# Side-chain substitutions in a minibinder for a Bola-like protein

Target, a Bola-like protein from Opisthokonta: MDALTADYLHKVIAERLEANLVQVQDMSGGCGLAFAVIIVSPIFQGKNKLMRHRLVNNALKQEMNSIHAFTQKVFTPEEWELQKVNYEN

Starting 85-residue binder: PRRRRRRRRNYTLPGGRTYPVDEVEYETEEEAEEEMENIVESHTIIDEDGNQVEIFLVDEPEEGGGRRRRRYYTIFPLRRRRRRQ

A model of the two together, with the target as the first chain:
């Protein structure tokens, strides 16, 4: 049984989606069962929202088999500049 | 657009709350893309049967009508294509 960590997801998301920014939160208290992510990547440019979410899910298809809940929000770098005040401390 | 609403089913999302989700079938991905332009976030969860389900929170602005609605949708292919050989 491979327990997923936020650190592992951060690395694979950044690599596979060529992301400029990745935030990963374990929503299961460190048990690796539920995650919430924010992904900022230029590869989302020119893609509608459904395509972006599908791209992420396809990139993480194997990891999704081990996750009970995965929440994602996705942005281009330009969109993130407008939205980041809502997600920073 | 030829979408079909099969039913509304409750799903428990991260955080433990249960939401009504419209189960919608689309014939093509282009039809789904037209309906889901303003996805705010998505959730991939395991349902009670052990199947992965994608749930999309969509913010549906009605610019001509002036009303906004936020709805949870899940979609799957209209065709009943099972993987069998």
């Amino acid at each position: 049984m491979d327990a997923l960590t936020a650190d592992y997801l951060h690395k694979v998301i950044a690599e596979r989606l060529e992301a400029n920014l990745v935030q990963v939160q374990d929503m299961s208290g460190g048990c690796g069962l539920a995650f919430a992510v924010i992904i900022v990547s230029p590869i989302f440019q020119g893609k509608n929202k459904l395509m972006r979410h599908r791209l992420v899910n396809n990139a993480l298809k194997q990891e999704m088999n081990s996750i009970h809940a995965f929440t994602q929000k996705v942005f281009t770098p330009e969109e993130w500049e407008l939205q980041k005040v809502n997600y920073e401390n | 657009p030829r979408r079909r609403r099969r039913r509304r089913r409750n799903y428990t999302l991260p955080g433990g709350r249960t939401y009504p989700v419209d189960e919608v079938e689309y014939e093509t991905e282009e039809e789904a893309e037209e309906e889901m332009e303003n996805i705010v976030e998505s959730h991939t969860i395991i349902d009670e049967d052990g199947n992965q389900v994608e749930i999309f929170l969509v913010d549906e602005p009605e610019e001509g009508g002036g009303r906004r609605r936020r709805r949870y949708y899940t979609i799957f292919p209209l065709r009943r294509r099972r993987r069998r050989q």

The site comprised a target strand (Ala69 to Lys73), the preceding His68 and an adjacent helical face including Leu50, His53 and Arg54. Binder residues 41 to 46 ran alongside the strand, while binder Ile39, Phe56 and Ile75 met the helical face. All structures and binding effects were model predictions, and experiments might show otherwise. Each trial was compared with the parent, the best design at that point.

## The paired strands and their flanks

Trial 1 combined p.Ile39Lys, p.Ser42Asn and p.His43Glu, and the predicted effect was strongly negative. The variant could not be placed reliably. In the parent, Ile39 had rested against target Lys49, Leu50 and His53, Ser42 had hydrogen-bonded to target His53 and Gln72, and His43 to target Thr71. Any of these may have mattered.

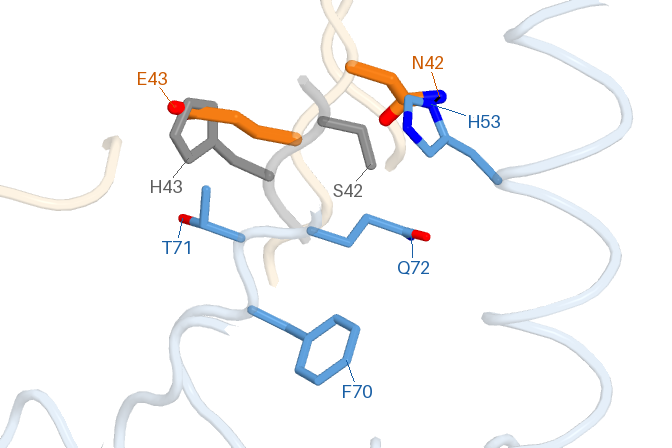
p.Ser42Asn and p.His43Glu near target His53, Thr71 and Gln72, with old side chains gray, new ones orange and target residues blue. The close-ups each come from a single predicted structure, whose polar contacts are dashed; the description keeps to bonds found in a majority of the models.

In trial 2, p.Glu41Tyr, p.Ile46Gln and p.Gln52Asn gave a poorer predicted binder. Tyr41 lay against target Thr71 and Lys73 but, being uncharged, lost the salt bridge to Lys73. Backbone pairing of residue 46 with target His68 and the hydrogen bond from residue 52 to target Met64 also disappeared. A new bond from binder Tyr26 to target Arg54 evidently did not compensate.

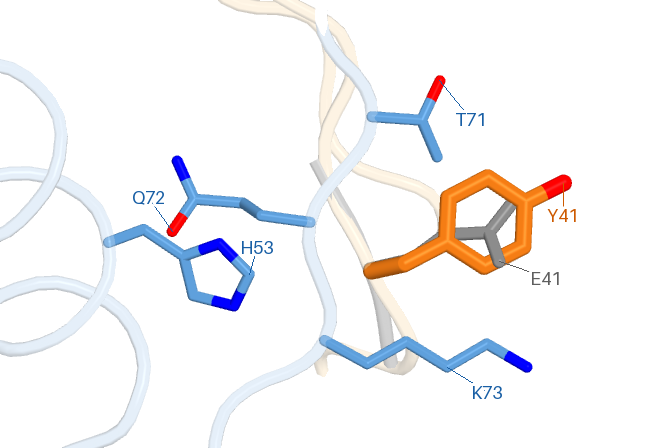
p.Glu41Tyr near target Thr71 and Lys73.

Trial 3, with p.Ser42Tyr, p.Thr44Val and p.Ile75Glu, was inferior by the score. Tyr42 kept its backbone pairing but exchanged side-chain hydrogen bonds to target His53 and Gln72 for one to target Asn57. Val44 preserved threonine's contacts. Glu75 traded nonpolar contact with target Leu50 for a salt bridge to target Arg54, while binder Glu41 lost its own salt bridge.

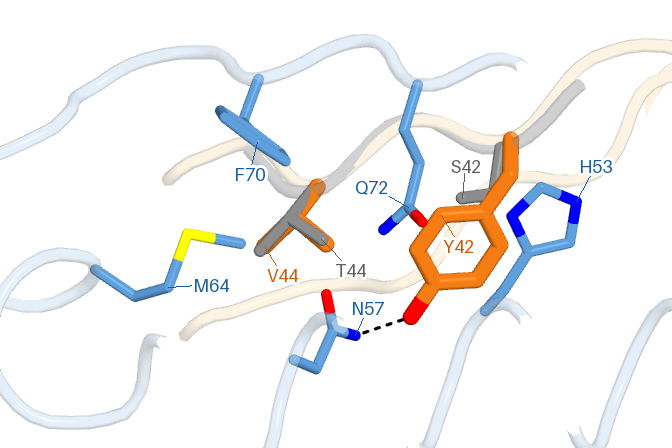
p.Ser42Tyr and p.Thr44Val near target His53, Asn57, Met64 and Gln72.

With p.Glu33Asp, p.Glu41Ala and p.Phe56Ile, trial 4 was much less likely to bind, by the model. The shorter Asp33 still bonded to target Asn48 but no longer reached target Leu50 or Met51. Ala41 could not form a salt bridge, and Ile56 only grazed the Leu50 that the aromatic ring had covered. Binder Ile75 also left that leucine, so its exposure may have contributed.

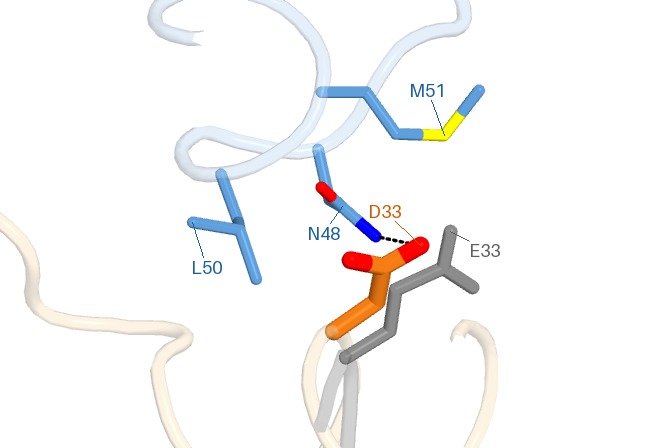
p.Glu33Asp near target Asn48, Leu50 and Met51.

## Around target Leu50 and Met64

Trial 5 introduced p.Val40Leu and p.Phe56Tyr, with a positive predicted effect. Leu40, like valine, only brushed target Lys73, and Tyr56 kept an aromatic ring against target Leu50 and His53. A hydroxyl might suit these partly polar surroundings, but no new contact explained the gain. Both substitutions were carried forward.

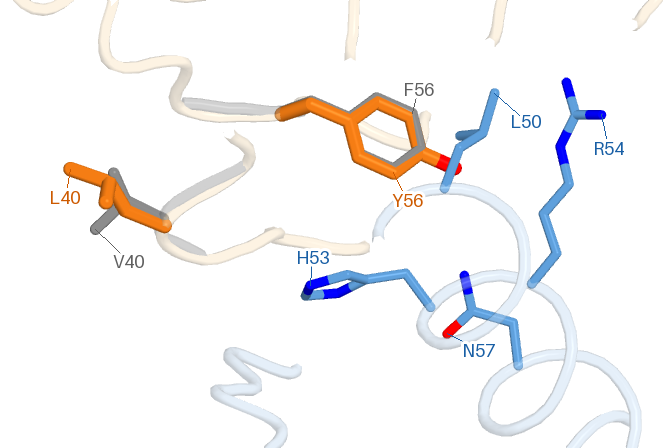
p.Phe56Tyr and p.Val40Leu, with target Leu50, His53, Arg54 and Asn57.

Adding p.Asp22Leu, p.Met36Leu and p.Gln52Lys in trial 6 produced a better predicted binder. Loop residue Leu36 settled against target Leu50, which methionine had scarcely reached, plausibly improving hydrophobic burial. Leu22 stayed off the interface, Lys52 skimmed target Met64 and Asn65, and binder Tyr26 gained a hydrogen bond to target Arg54. The contributions could not be separated, and this variant became the parent.

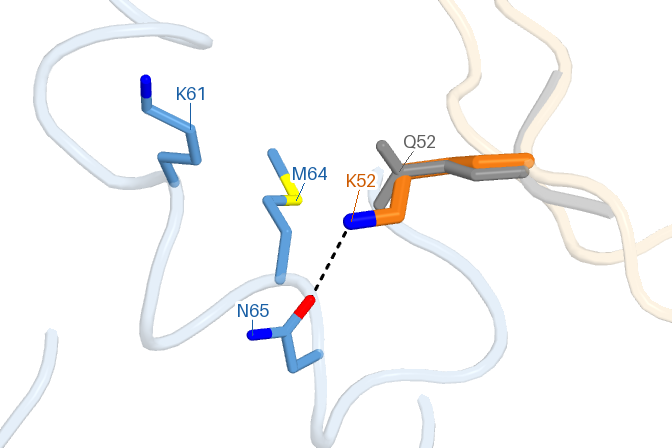
p.Gln52Lys near target Lys61, Met64 and Asn65.

## The binder's pairing strand and the loop before it

Trial 7 (p.Glu31Asp, p.Glu37Pro and p.Thr44Val) was inferior by the score. Residue 31 remained clear of the target, and residue 37 marginal to target Lys49. Val44, similar to threonine in shape but lacking its hydroxyl, kept contact with target Met64 and backbone pairing with target Phe70. Binder Glu54, however, lost its hydrogen bond to target Asn57.

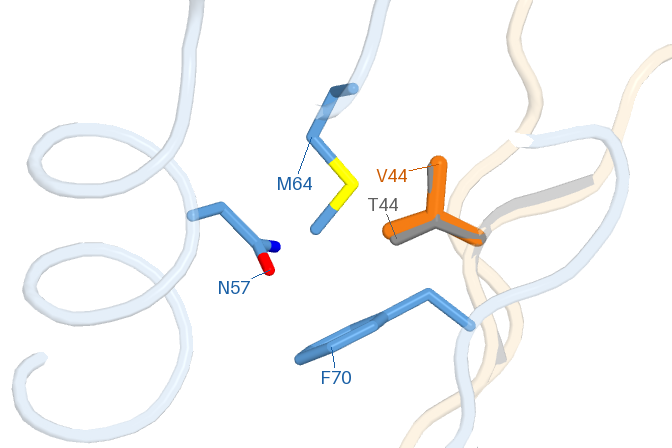
p.Thr44Val near target Asn57, Met64 and Phe70.

For p.Tyr19Arg with p.Glu37Pro, in trial 8, the predicted effect was negative. Neither position had much contact before or after, although binder Ile45 separated from target Ala69. Proline restricts the backbone and might have strained the loop.

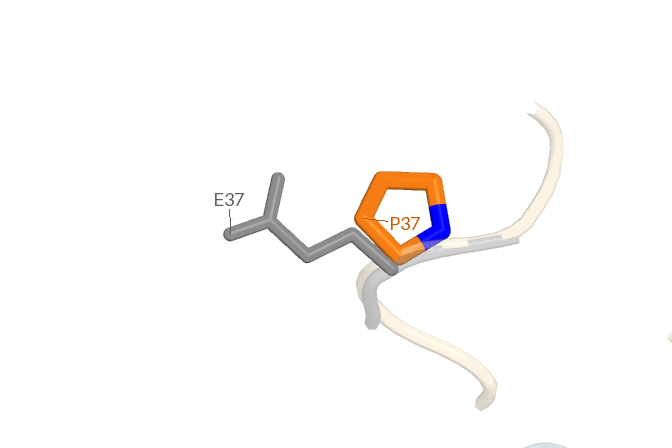
p.Glu37Pro, with no target residue close enough to be drawn.

Trial 9 paired p.Glu37Pro with p.Thr44Val and yielded a poorer predicted binder. Pro37 drew away from target Lys49, and Val44 held the parent's contacts. Binder Ile45 and Glu54 both lost their partners, suggesting an indirect disturbance.

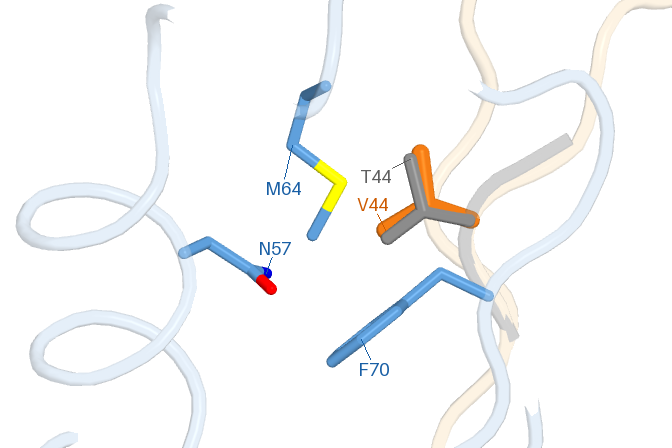
p.Thr44Val beside target Met64 and Phe70.

The combination of p.Glu37Pro, p.Thr44Val and p.Leu78Ile in trial 10 was less likely to bind, by the model. Residue 78 lay outside the interface in either form, and the bond from binder Glu54 to target Asn57 was again absent.

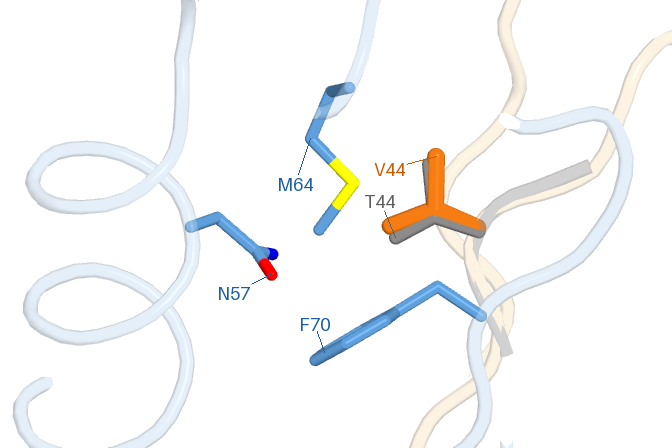
p.Thr44Val with target Asn57, Met64 and Phe70.

Trial 11 made p.Leu36Ala, p.Ile45Asn and p.Ile46Val, and was far inferior by the score. No dependable binding geometry emerged. The parent's side chains had covered target Leu50, Ala69 and His68, respectively, so smaller or more polar replacements probably removed useful nonpolar surface.

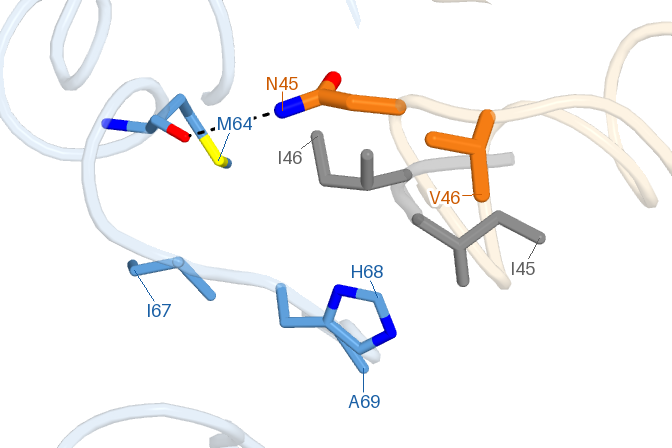
p.Ile45Asn and p.Ile46Val near target Ile67, His68 and Ala69.

In trial 12, p.Glu29Leu, p.Glu37Gln and p.His43Asn had a strongly negative predicted effect. The binder's position became uncertain. Leucine could not reproduce the salt bridge from Glu29 to target Arg54, and asparagine may have been too small to replace His43 against target Thr71. Glu37 had contributed little direct contact.

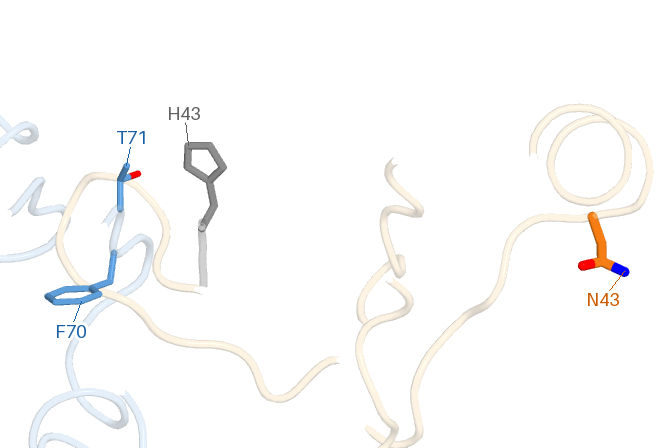
p.His43Asn near target Phe70 and Thr71, with the variant laid onto the parent's pose.

Trial 13, carrying p.Ile45Ser and p.Ile46Val, was a poorer predicted binder. Ser45 gave up contact with target Ala69, and Val46 lost backbone pairing with target His68. Both now only grazed that histidine, suggesting that larger hydrophobic side chains had held this strand end in place.

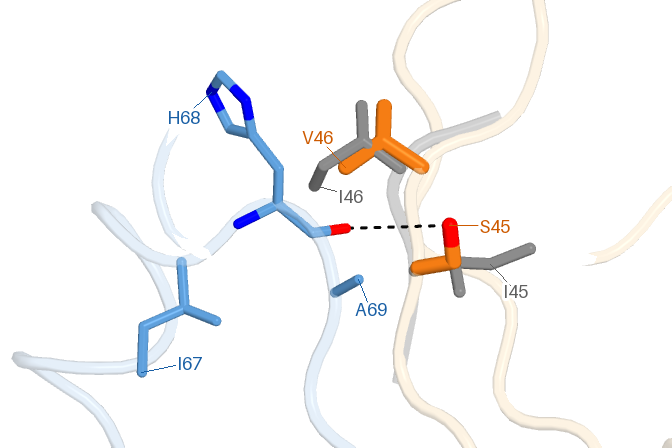
p.Ile45Ser and p.Ile46Val near target His68 and Ala69.

Together, p.Glu37Pro, p.Thr44Val and p.Arg70Pro made trial 14 much less likely to bind, by the model. Binder Glu54 again lost its hydrogen bond, while binder residue 70 never engaged the target. Only Pro70 distinguished this variant from trial 9, and it may have disrupted its own strand, since proline lacks a backbone amide hydrogen.

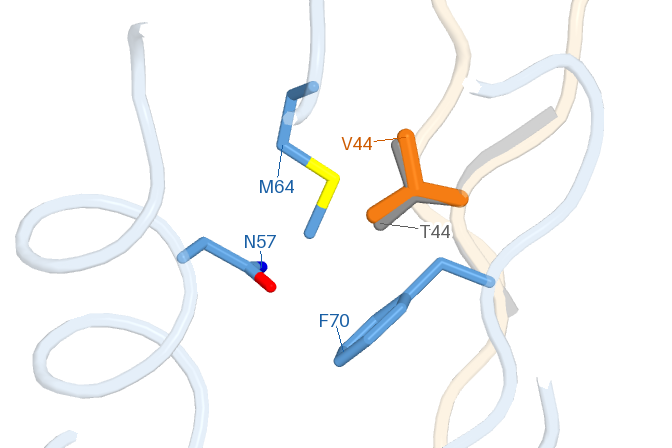
p.Thr44Val adjacent to target Asn57, Met64 and Phe70.

Trial 15 used p.Thr44Val, p.Arg70Pro and p.Leu78Ile, and the predicted effect was negative. Val44 retained its contacts and the other two positions had none, but binder Ile45 and Glu54 disengaged. Strain from Pro70 was again a possible cause.

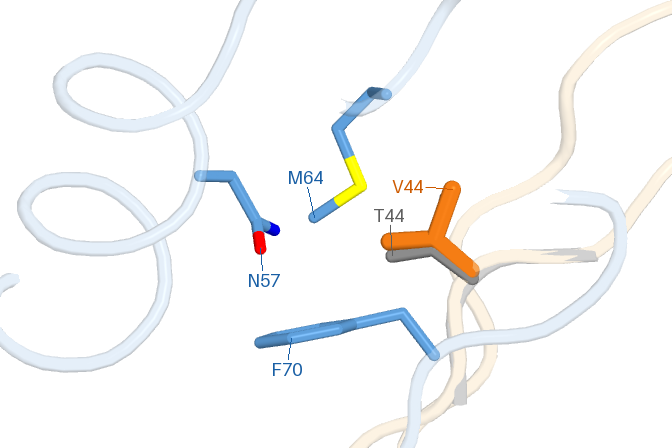
p.Thr44Val alongside target Met64 and Phe70.

The substitutions p.Pro14Ala, p.Ile45Ala and p.Glu54Met left trial 16 inferior by the score. Loop residue 14 stayed peripheral, Ala45 fell short of target Ala69, and nonpolar Met54 lost the hydrogen bond to target Asn57. Binder Thr44 shifted from target Met64 toward target Phe70, and binder Ile46 lost its backbone pairing, consistent with a loosened strand end.

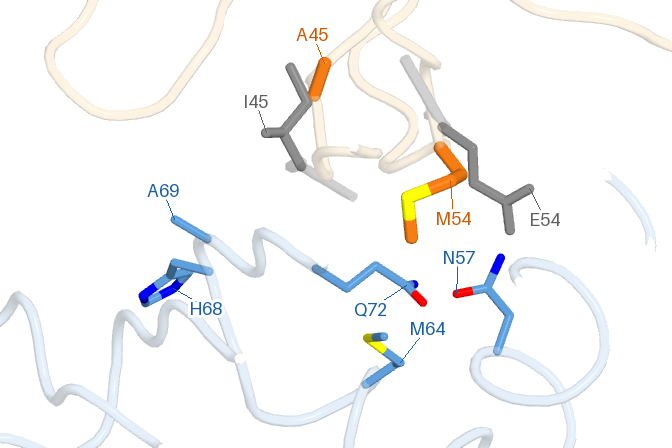
p.Glu54Met and p.Ile45Ala near target Asn57, Met64 and Ala69.

In trial 17, p.Thr44Val with p.Glu63Pro had a roughly neutral predicted effect, and the parent was retained. Loop residue 63 stayed away from the target, and Val44 matched threonine's contacts. Binder Ile45 and Glu54 lost their partners here too, so those losses alone did not explain the earlier declines. Suspicion fell more on Pro37 and Pro70, unless Pro63 had masked a cost of valine.

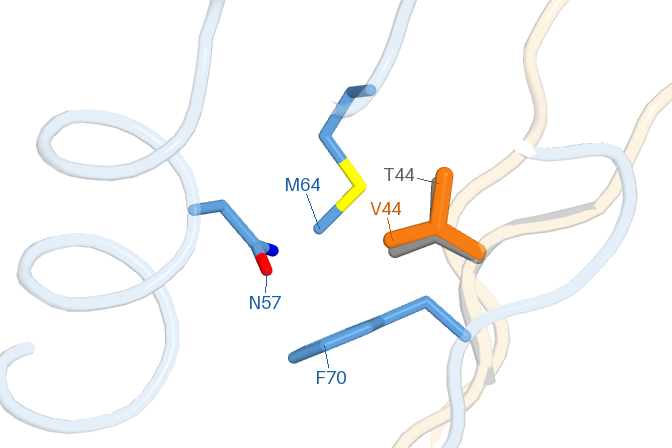
p.Thr44Val next to target Asn57, Met64 and Phe70.

## The binder helix facing target Asn48 and Arg54

Trial 18 combined p.Glu29Lys and p.Glu33Phe into a poorer predicted binder. Charge reversal at residue 29 removed the salt bridge to target Arg54, which also lost its bond to binder Tyr26. Phe33 gained contact with target Leu50 and Met51 but could not hydrogen-bond to target Asn48. The added nonpolar contact apparently did not offset the polar losses.

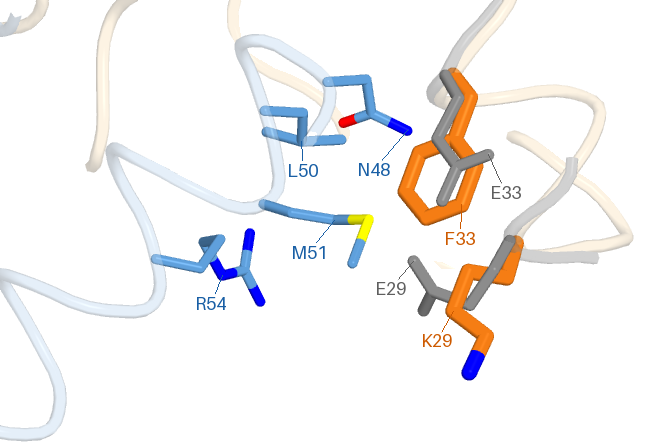
p.Glu33Phe and p.Glu29Lys near target Asn48, Leu50, Met51 and Arg54.

With p.Glu33Arg, p.Glu37Arg and p.Ile75Val, trial 19 was less likely to bind, by the model. Arg33 touched target Asn48 without a hydrogen bond, and the shorter Val75 no longer reached target Leu50. Arg37 placed positive charge near target Lys49, a possible repulsion, and binder Ile39 lost its backbone hydrogen bond to that lysine.

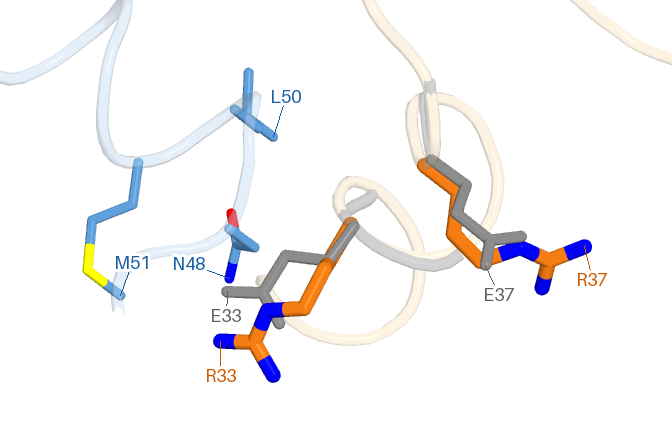
p.Glu33Arg and p.Glu37Arg, with target Asn48, Leu50 and Met51.

## The interface as a whole

The best design came from trial 6 and carried p.Asp22Leu, p.Met36Leu, p.Val40Leu, p.Gln52Lys and p.Phe56Tyr. It was a far better predicted binder than the starting design, with a confidently modelled interface.

Final sequence: PRRRRRRRRNYTLPGGRTYPVLEVEYETEEEAEEELENILESHTIIDEDGNKVEIYLVDEPEEGGGRRRRRYYTIFPLRRRRRRQ

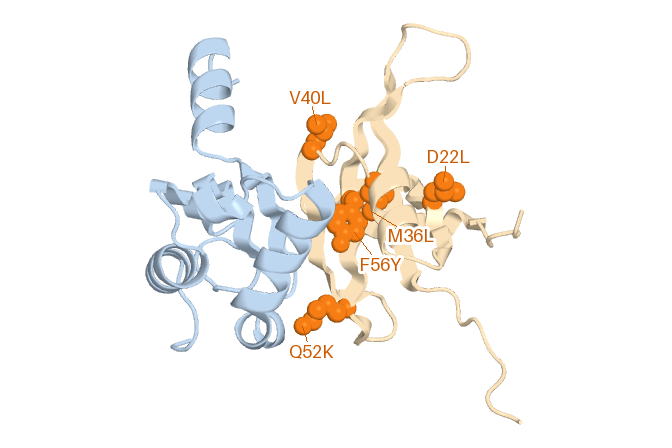
The final complex, with the target pale blue, the binder pale orange and side chains that differ from the start as orange spheres.

Because substitutions were made in groups, preferences at individual positions remained inferences. The predictions favored a binder strand paired with target His68, Phe70 and Gln72, bearing small polar Ser42, hydrogen-bonding His43, threonine or possibly valine at 44, and hydrophobic Ile45 and Ile46. They also favored covering target Leu50 with binder Leu36, Ile39, Ile75 and an aromatic ring at 56. Around this core, the preferred arrangement had binder Glu29 and Glu41 opposite target Arg54 and Lys73, with hydrogen bonds from binder Glu33 to target Asn48 and binder Tyr26 to target Arg54. The model disfavored variants that removed or reversed those acidic charges, shrank the hydrophobic side chains, or placed proline at binder position 37 or 70.